# Minibinder edits against a Chloroflexota AraC effector-binding domain

The target is an AraC effector-binding domain-containing protein from a Chloroflexota bacterium.

Target sequence: MVKGLKGHLMENFEVKIVTLEALKAASFYGFGETPEMDAHNAAKAWLEKHSLIKPNGYRNFGFNNPNPSAGSPNYGYEVWIVPSKGLPEDHGAKEIEFPGGLYAVAYCPSLDVIGQTWQKLVAWRDSSKYERAPHQWLEELYAPWEFSTDRFDLYLPIK

Starting minibinder: MTPSERKKRQFYIYLIRLFDAGNFEALEKVLRDAIKDPEFREFLEDFFEENPDSPILDYFLRVL

Modelled complex:
């Protein structure tokens, strides 16, 4: 029986301090009842077009924009694709520049625990020497070329 | 995971962001609106049963 594995994973909460460098990304946006799926599908089509789907070929960051609410069927999700060799010339996508920043980072093994993982990460920062910072919270997909949208590194802005 | 389940989890992240920003008036308003939806209320009740040390629980209890 592996029930202790879930309890063990919740007890083995590790935080890494990461400086995210400035980046240029192709941005894909979903708005509606399934914005994450819509944004990731647009990104996948673009990645296919540019032959970027391969191990370590790109990073995939995401965040809600806007956040969901119980009072609306619609919310947003934005995806940033950061190719390992930079954006292709004439890539045809919306381009964004993000200056980066200091982050506390924690692994999230499943969407089922994404809320709890974010909460633990915020609690960790609040008991640490670090302070909250105003830059963008990010969710980075683990091994995004596998097209699982279930495992993340969660990036909490700190200073 | 279904789209509805995904939305509710992302909704909880929004509550965390409101709490973290110290925007407790907005946090209570968002929670008050959420409990009007039976699916969101059930989600929050289940979440807090599994996570009783959440700092958001106190705000949830205030709006019941």
């Amino acid at each position: 029986m592996v029930k202790g594995l879930k309890g063990h994973l919740m007890e083995n909460f590790e935080v890494k301090i990461v400086t995210l460098e400035a980046l240029k990304a192709a941005s894909f946006y979903g708005f509606g009842e399934t914005p994450e799926m819509d944004a990731h599908n647009a990104a996948k089509a673009w990645l296919e077009k540019h032959s970027l789907i391969k191990p370590n070929g790109y990073r995939n960051f995401g965040f809600n924009n806007p956040n969901p609410s119980a009072g609306s069927p619609n919310y947003g999700y934005e995806v940033w694709i950061v190719p390992s060799k930079g954006l292709p010339e004439d890539h045809g996508a919306k381009e964004i520049e993000f200056p980066g920043g200091l982050y506390a980072v924690a692994y999230c093994p499943s969407l089922d625990v994404i809320g709890q993982t974010w909460q633990k990460l915020v609690a960790w920062r609040d008991s640490s020497k670090y302070e909250r910072a105003p830059h963008q919270w990010l969710e980075e997909l683990y091994a995004p070329w596998e097209f699982s949208t279930d495992r993340f590194d969660l990036y909490l802005p700190i200073k | 995971m279904t789209p509805s389940e995904r939305k509710k989890r992302q909704f909880y992240i929004y509550l965390i962001r409101l709490f973290d920003a110290g925007n407790f008036e907005a946090l209570e308003k968002v929670l008050r609106d959420a409990i009007k939806d039976p699916e969101f209320r059930e989600f929050l009740e289940d979440f807090f049963e599994e996570n009783p040390d959440s700092p958001i629980l106190d705000y949830f209890l205030r709006v019941l």

All structures and outcomes here are computed, and none has been checked by experiment.

## Lys7Ser + Phe40Met

Lys7Ser + Phe40Met is a large predicted loss for binding. In the parent, here the starting design, Lys7 reaches from helix 1 to lie against target Pro68 and Tyr75 and hydrogen-bond to the backbone of target Ser69 and Ser72. The short serine keeps only Tyr75. In helix 3, Met40 gives up the contact Phe40 makes with target Ala70. Either edit could be responsible, and neither is kept.

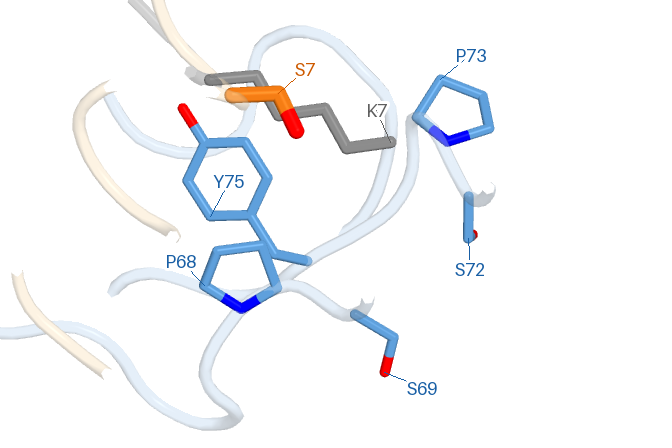
Lys7Ser beside target Pro68, Ser69, Ser72 and Tyr75, with the old side chain gray, the new one orange and target residues blue. Each close-up shows one of several predicted models, with close polar atoms joined by dashes; a bond that most other predictions lack is treated as absent in the text.

## Lys7Ser + Phe11Ala

The model says Lys7Ser + Phe11Ala greatly weakens the interface. Ser7 now only grazes the target, and Ala11 hardly reaches target Pro68, where Phe11 covers both Pro68 and Ser69. Shrinking two side chains on the same helix face probably leaves this target loop poorly supported. The parent stands.

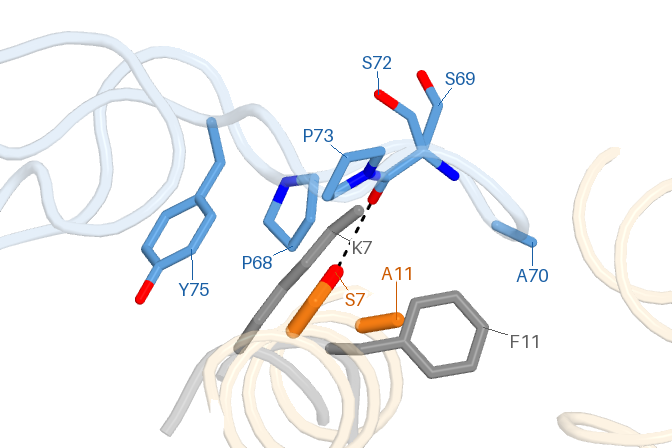
Lys7Ser + Phe11Ala near target Pro68, Ser69 and Tyr75.

## Lys7Arg

Lys7Arg seems, in the prediction, to hurt binding. Arginine preserves the positive charge, the hydrogen bonds to the backbone of target Ser69 and Ser72, and the contact with target Tyr75. However, it rests on target Pro73 in place of Pro68. Charge and hydrogen bonding evidently do not suffice, and the fit of the side chain against the loop may matter too. Lys7 stays.

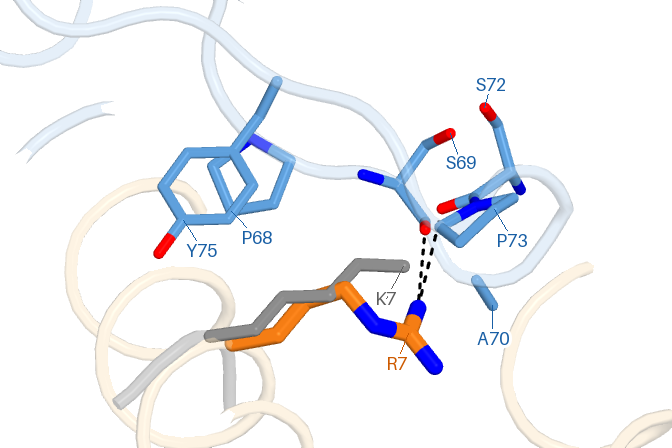
Lys7Arg among target Pro68, Ser69, Ser72, Pro73 and Tyr75.

## Lys7Phe + Arg17Ile

Where Lys7Phe + Arg17Ile is made, predicted affinity falls sharply. The new ring lies against target Pro68, Ser72, Pro73 and Tyr75 but cannot donate lysine's hydrogen bonds. Farther along helix 1, Ile17 touches target Trp137 just as Arg17 does. A rigid ring may suit the loop poorly, though this mutant cannot separate the two edits. Both are dropped.

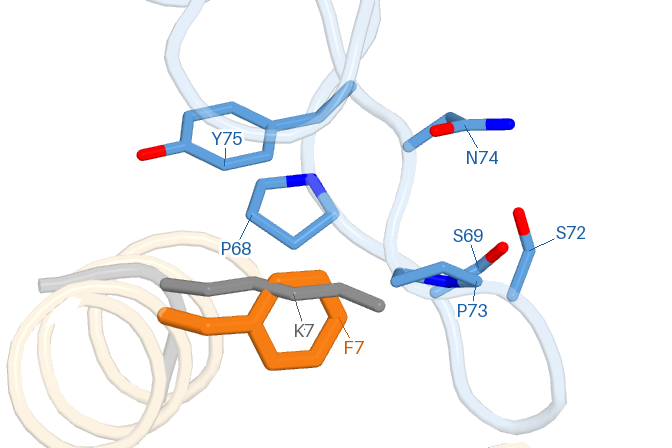
Lys7Phe against target Pro68, Ser72, Pro73 and Tyr75.

## Gln10Glu + Asn51Gly

Gln10Glu + Asn51Gly is a heavy loss for computed binding. Gln10, in helix 1, sits against target Asn64 and Pro68. Glutamate keeps these contacts and adds target Tyr75, but brings a negative charge close to target Glu36 and Glu139. Loop position 51 only brushes the target before and after. Charge repulsion is the likelier cause, although a more flexible glycine loop could contribute. The parent is unchanged.

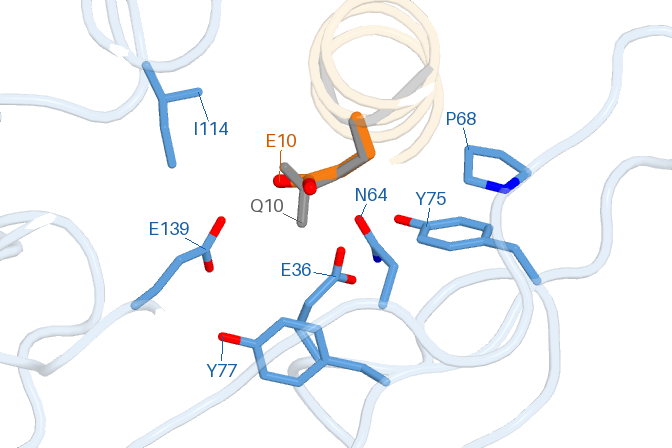
Gln10Glu near target Glu36, Asn64, Pro68 and Glu139.

## Ile16Ser + Arg17Trp

According to the model, Ile16Ser + Arg17Trp weakens the interface severely. In the parent, Ile16 nestles against target Trp118, Gln119 and Trp137, with Arg17 also on Trp137. The mutant cannot be placed reliably on the target, so its contacts are unknown. A small polar serine may strip away hydrophobic packing, a bulky tryptophan may crowd the site, or both. Neither edit is kept.

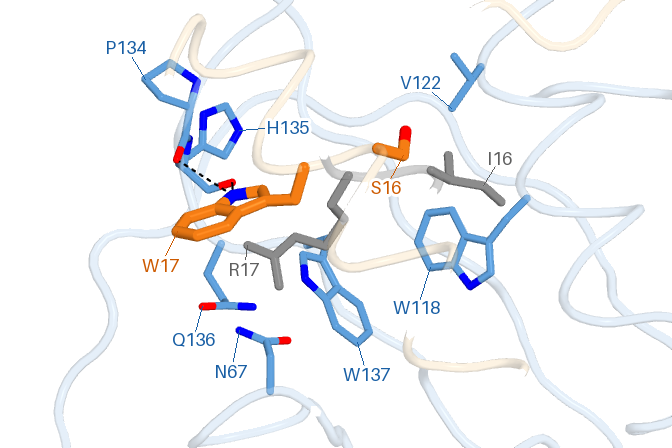
Ile16Ser + Arg17Trp near target Trp118, Val122 and Trp137.

## Phe19Leu + Asp33Glu

Phe19Leu + Asp33Glu appears to help modelled binding. Position 19, in helix 1, has no lasting target contact with either side chain, and position 33, in helix 2, only skims target Ala70 in both forms. Elsewhere, binder Arg9 loses its packing against target Asp112. The contacts do not explain the gain. An effect on the binder's own fold is possible, since glutamate favors helices more than aspartate does, but neither edit is tested alone. This mutant becomes the parent.

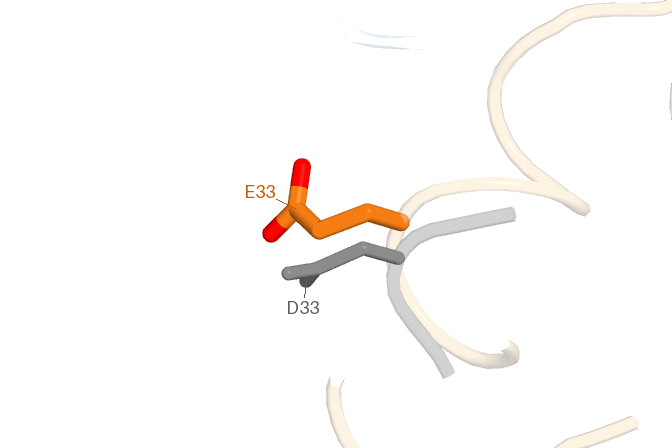
Asp33Glu, with no target residue close enough to be drawn.

## Gln10Arg

With Gln10Arg, the binder's predicted affinity climbs. In the current parent, Gln10 hydrogen-bonds to target Glu36 and touches target Asn64 and Pro68. Arginine forms salt bridges with target Glu36 and Glu139, hydrogen-bonds to Asn64, including through backbone, and extends its packing to target Tyr75, Tyr77 and Leu111. A long, positive side chain appears to match both the depth and the charge of this acidic site, which also fits the poor showing of the Glu10 mutant. Gln10Arg joins the parent.

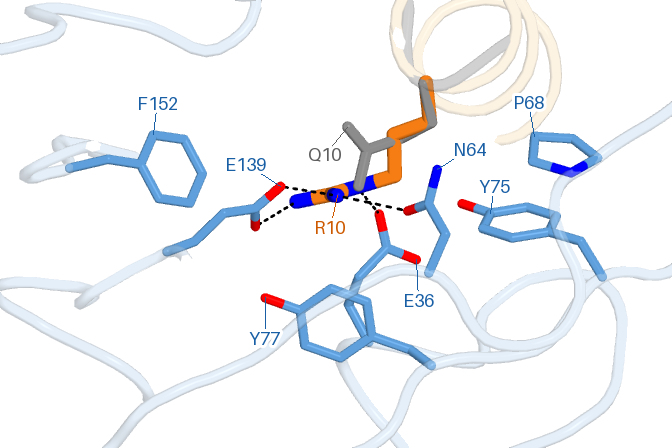
Gln10Arg among target Glu36, Asn64, Tyr75, Tyr77 and Glu139.

## Ser54Asp

Ser54Asp is predicted to be binding-neutral. Ser54, in a binder loop, hydrogen-bonds to target Gln119, whereas aspartate simply rests against it. Binder Ile16 also picks up target Val122. The hydrogen bond seems to be worth little, or its loss is offset. The parent keeps serine.

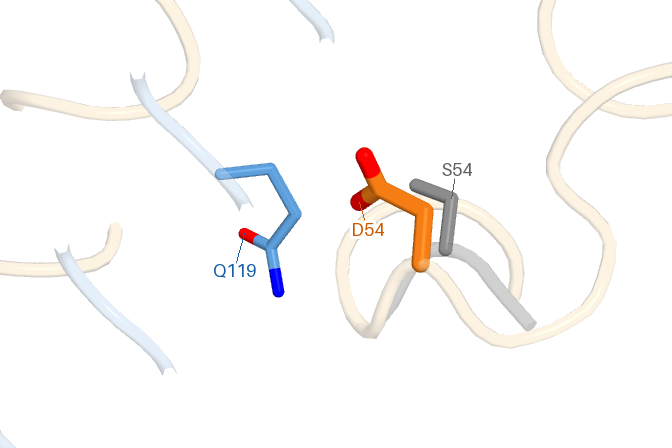
Ser54Asp next to target Gln119.

## Phe40Tyr + Ile56Val

The model says Phe40Tyr + Ile56Val leaves the interface about as strong as before. Tyr40 extends the contact with target Ala70 to Pro68 and Ser69, and hydrogen-bonds to the Ser69 backbone. Meanwhile, binder Lys7 loses its bonds to target Ser69 and Ser72, so the new interactions may merely replace old ones. Position 56, in helix 4, stays clear of the target. The pair is not adopted.

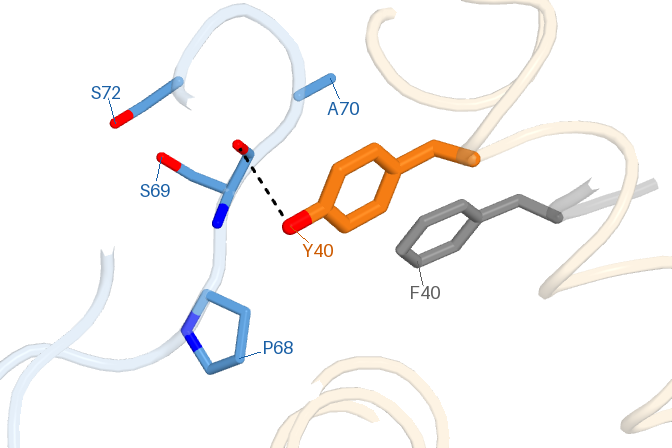
Phe40Tyr beside target Pro68, Ser69 and Ala70.

## Lys7Ile + Asn51Gln

Lys7Ile + Asn51Gln seems not to matter for predicted binding. Ile7 lies on target Pro68, Pro73 and Tyr75 without lysine's hydrogen bonds, while the longer Gln51 settles against target Gln116, which asparagine only brushes. Those bonds thus look dispensable in this parent, unless Gln51 compensates. Isoleucine holds the Pro68 contact that serine and arginine give up, but so does phenylalanine, so that contact alone cannot explain the series. The parent stands.

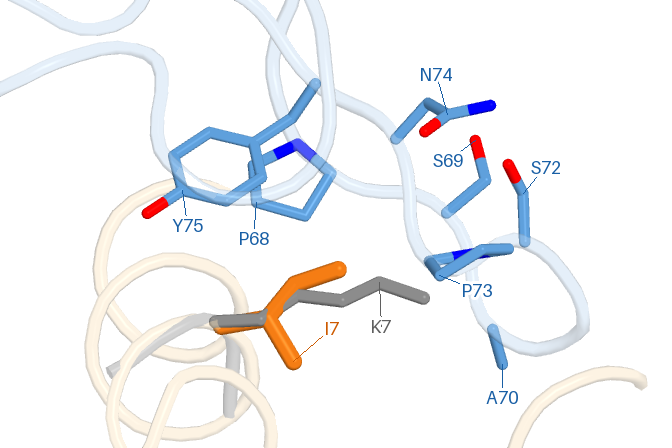
Lys7Ile against target Pro68, Pro73 and Tyr75.

## Arg9Tyr

Where Arg9Tyr is made, computed affinity is preserved. Arg9, in helix 1, forms a salt bridge with target Asp112. Tyrosine exchanges it for packing on target Leu111 and Asp112. Ring contact apparently serves about as well as this charge pair, a contrast with the neighboring binder position 10. Arg9 is retained.

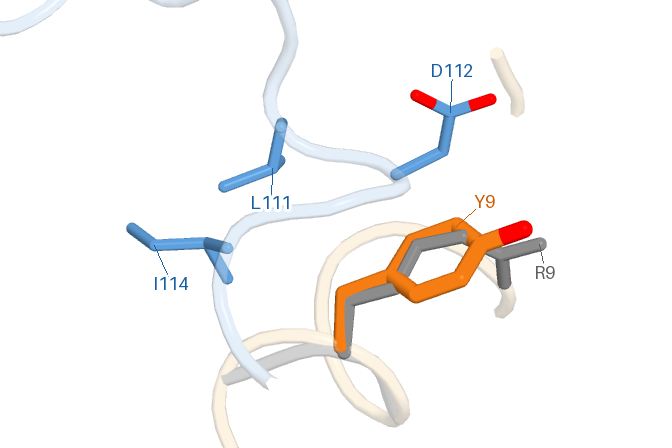
Arg9Tyr near target Leu111 and Asp112.

## Asp37Asn + Phe40Leu

Asp37Asn + Phe40Leu is neutral for modelled binding. Loop position 37 barely reaches target Ala70 with or without its charge. Leu40 keeps phenylalanine's contact with Ala70, which binder Phe11 now touches too. Covering this small methyl group does not seem to require an aromatic ring. Neither edit is carried forward.

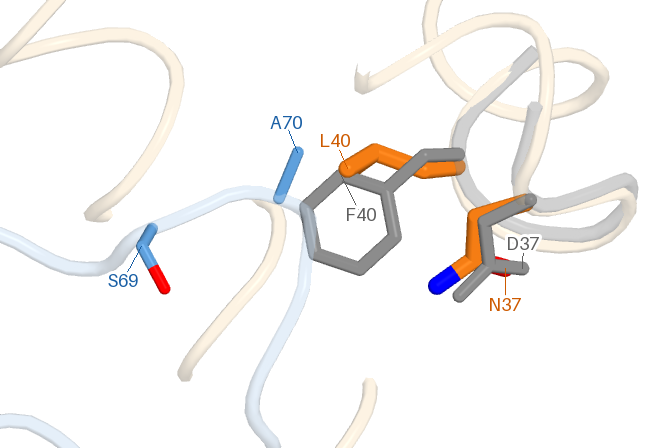
Asp37Asn + Phe40Leu by target Ser69 and Ala70.

## Phe47Tyr

In the model, Phe47Tyr leaves the strength of the interface intact. Phe47, in helix 3, leans on Gly115 and Gln116 in a target helix. Tyrosine adds a hydrogen bond to the Gln116 backbone but loses Gly115. Binder Tyr12 also lifts off Gly115, and binder Ile16 off target Trp118. The new bond and the lost packing may cancel. Phe47 stays.

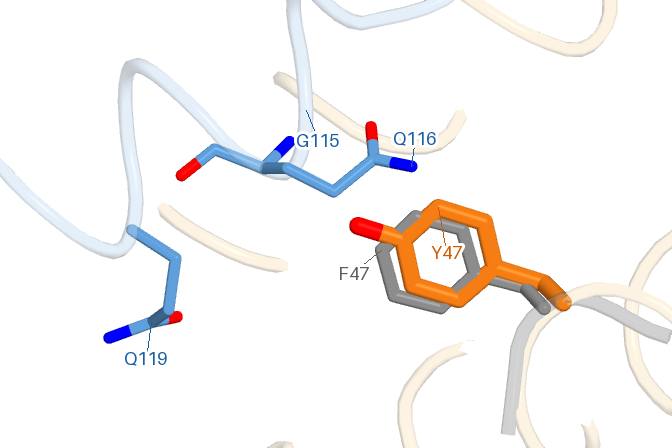
Phe47Tyr near target Gly115, Gln116 and Gln119.

## Arg17Val

Arg17Val appears to make no difference to predicted binding. Both side chains lie against target Trp137, and arginine has no salt bridge to lose, so a modest nonpolar contact seems enough. This tolerance casts suspicion on Phe7 in the earlier Lys7Phe + Arg17Ile mutant, although the parent and the substitution both differ. Arg17 remains.

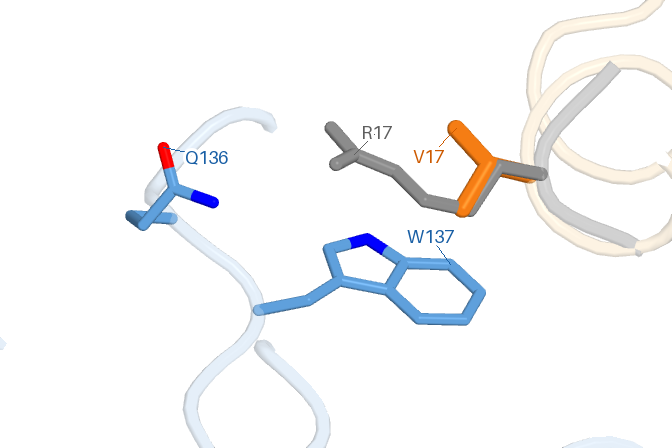
Arg17Val beside target Gln136 and Trp137.

## Ile16Val

With Ile16Val, predicted affinity holds steady. Valine, one carbon shorter, loses target Gly115 but still meets target Trp118, Gln119 and Trp137. Keeping a branched hydrophobic group against the tryptophans probably matters more than its exact length. The parent keeps isoleucine.

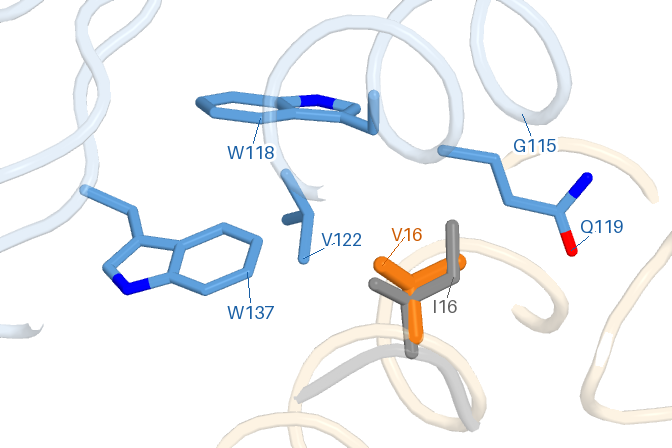
Ile16Val among target Gly115, Trp118, Gln119 and Trp137.

## The resulting design

The best design carries Gln10Arg + Phe19Leu + Asp33Glu. It is predicted to bind far better than the starting design, with a confidently modelled interface.

Final sequence: MTPSERKKRRFYIYLIRLLDAGNFEALEKVLREAIKDPEFREFLEDFFEENPDSPILDYFLRVL

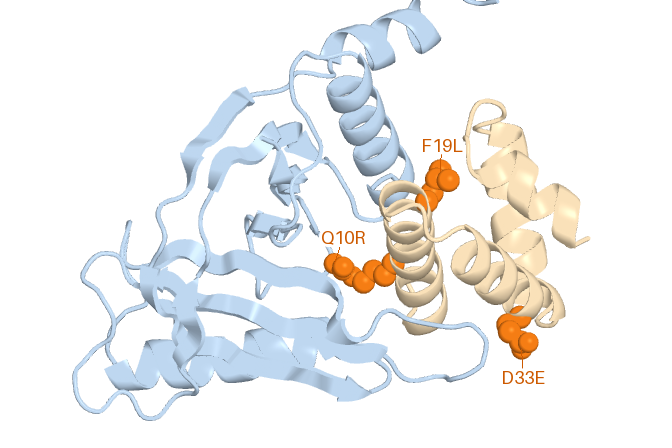
The whole final complex, with the target pale blue, the binder pale orange and the side chains that differ from the start as orange spheres.

## What this target wants from a binder

The predictions favor an interface carried by binder helix 1. The clearest preference is arginine at position 10, reaching target Glu36 and Glu139 between Asn64, Tyr75 and Tyr77. An acidic residue there is best avoided.

At binder position 7, the predictions favor lysine against target Pro68 and Tyr75, with isoleucine tolerated in a paired edit. Arginine does worse, and mutants containing serine or phenylalanine do far worse, though always with a second edit. Binder Phe11 covers the same target loop and is worth keeping on similarly paired evidence.

Binder position 16 suits isoleucine or valine against target Trp118 and Trp137. Position 17 accepts arginine or valine, while Ser16 with Trp17 is a combination to avoid. Binder Arg6 and Asp20 form salt bridges at opposite ends of the helix, and Tyr12, Ile13 and Tyr14 add contacts between them, but these remain untested.

The predictions are more permissive around the edges, accepting arginine or tyrosine at binder position 9, phenylalanine or tyrosine at 47, and serine or aspartate at 54. Tyrosine and leucine at 40 are tolerated in paired edits. The extra hydrogen bonds from Tyr40 and Tyr47 bring no net predicted gain. Finally, the predictions favor keeping Leu19 and Glu33 together, even though no direct contact accounts for their benefit.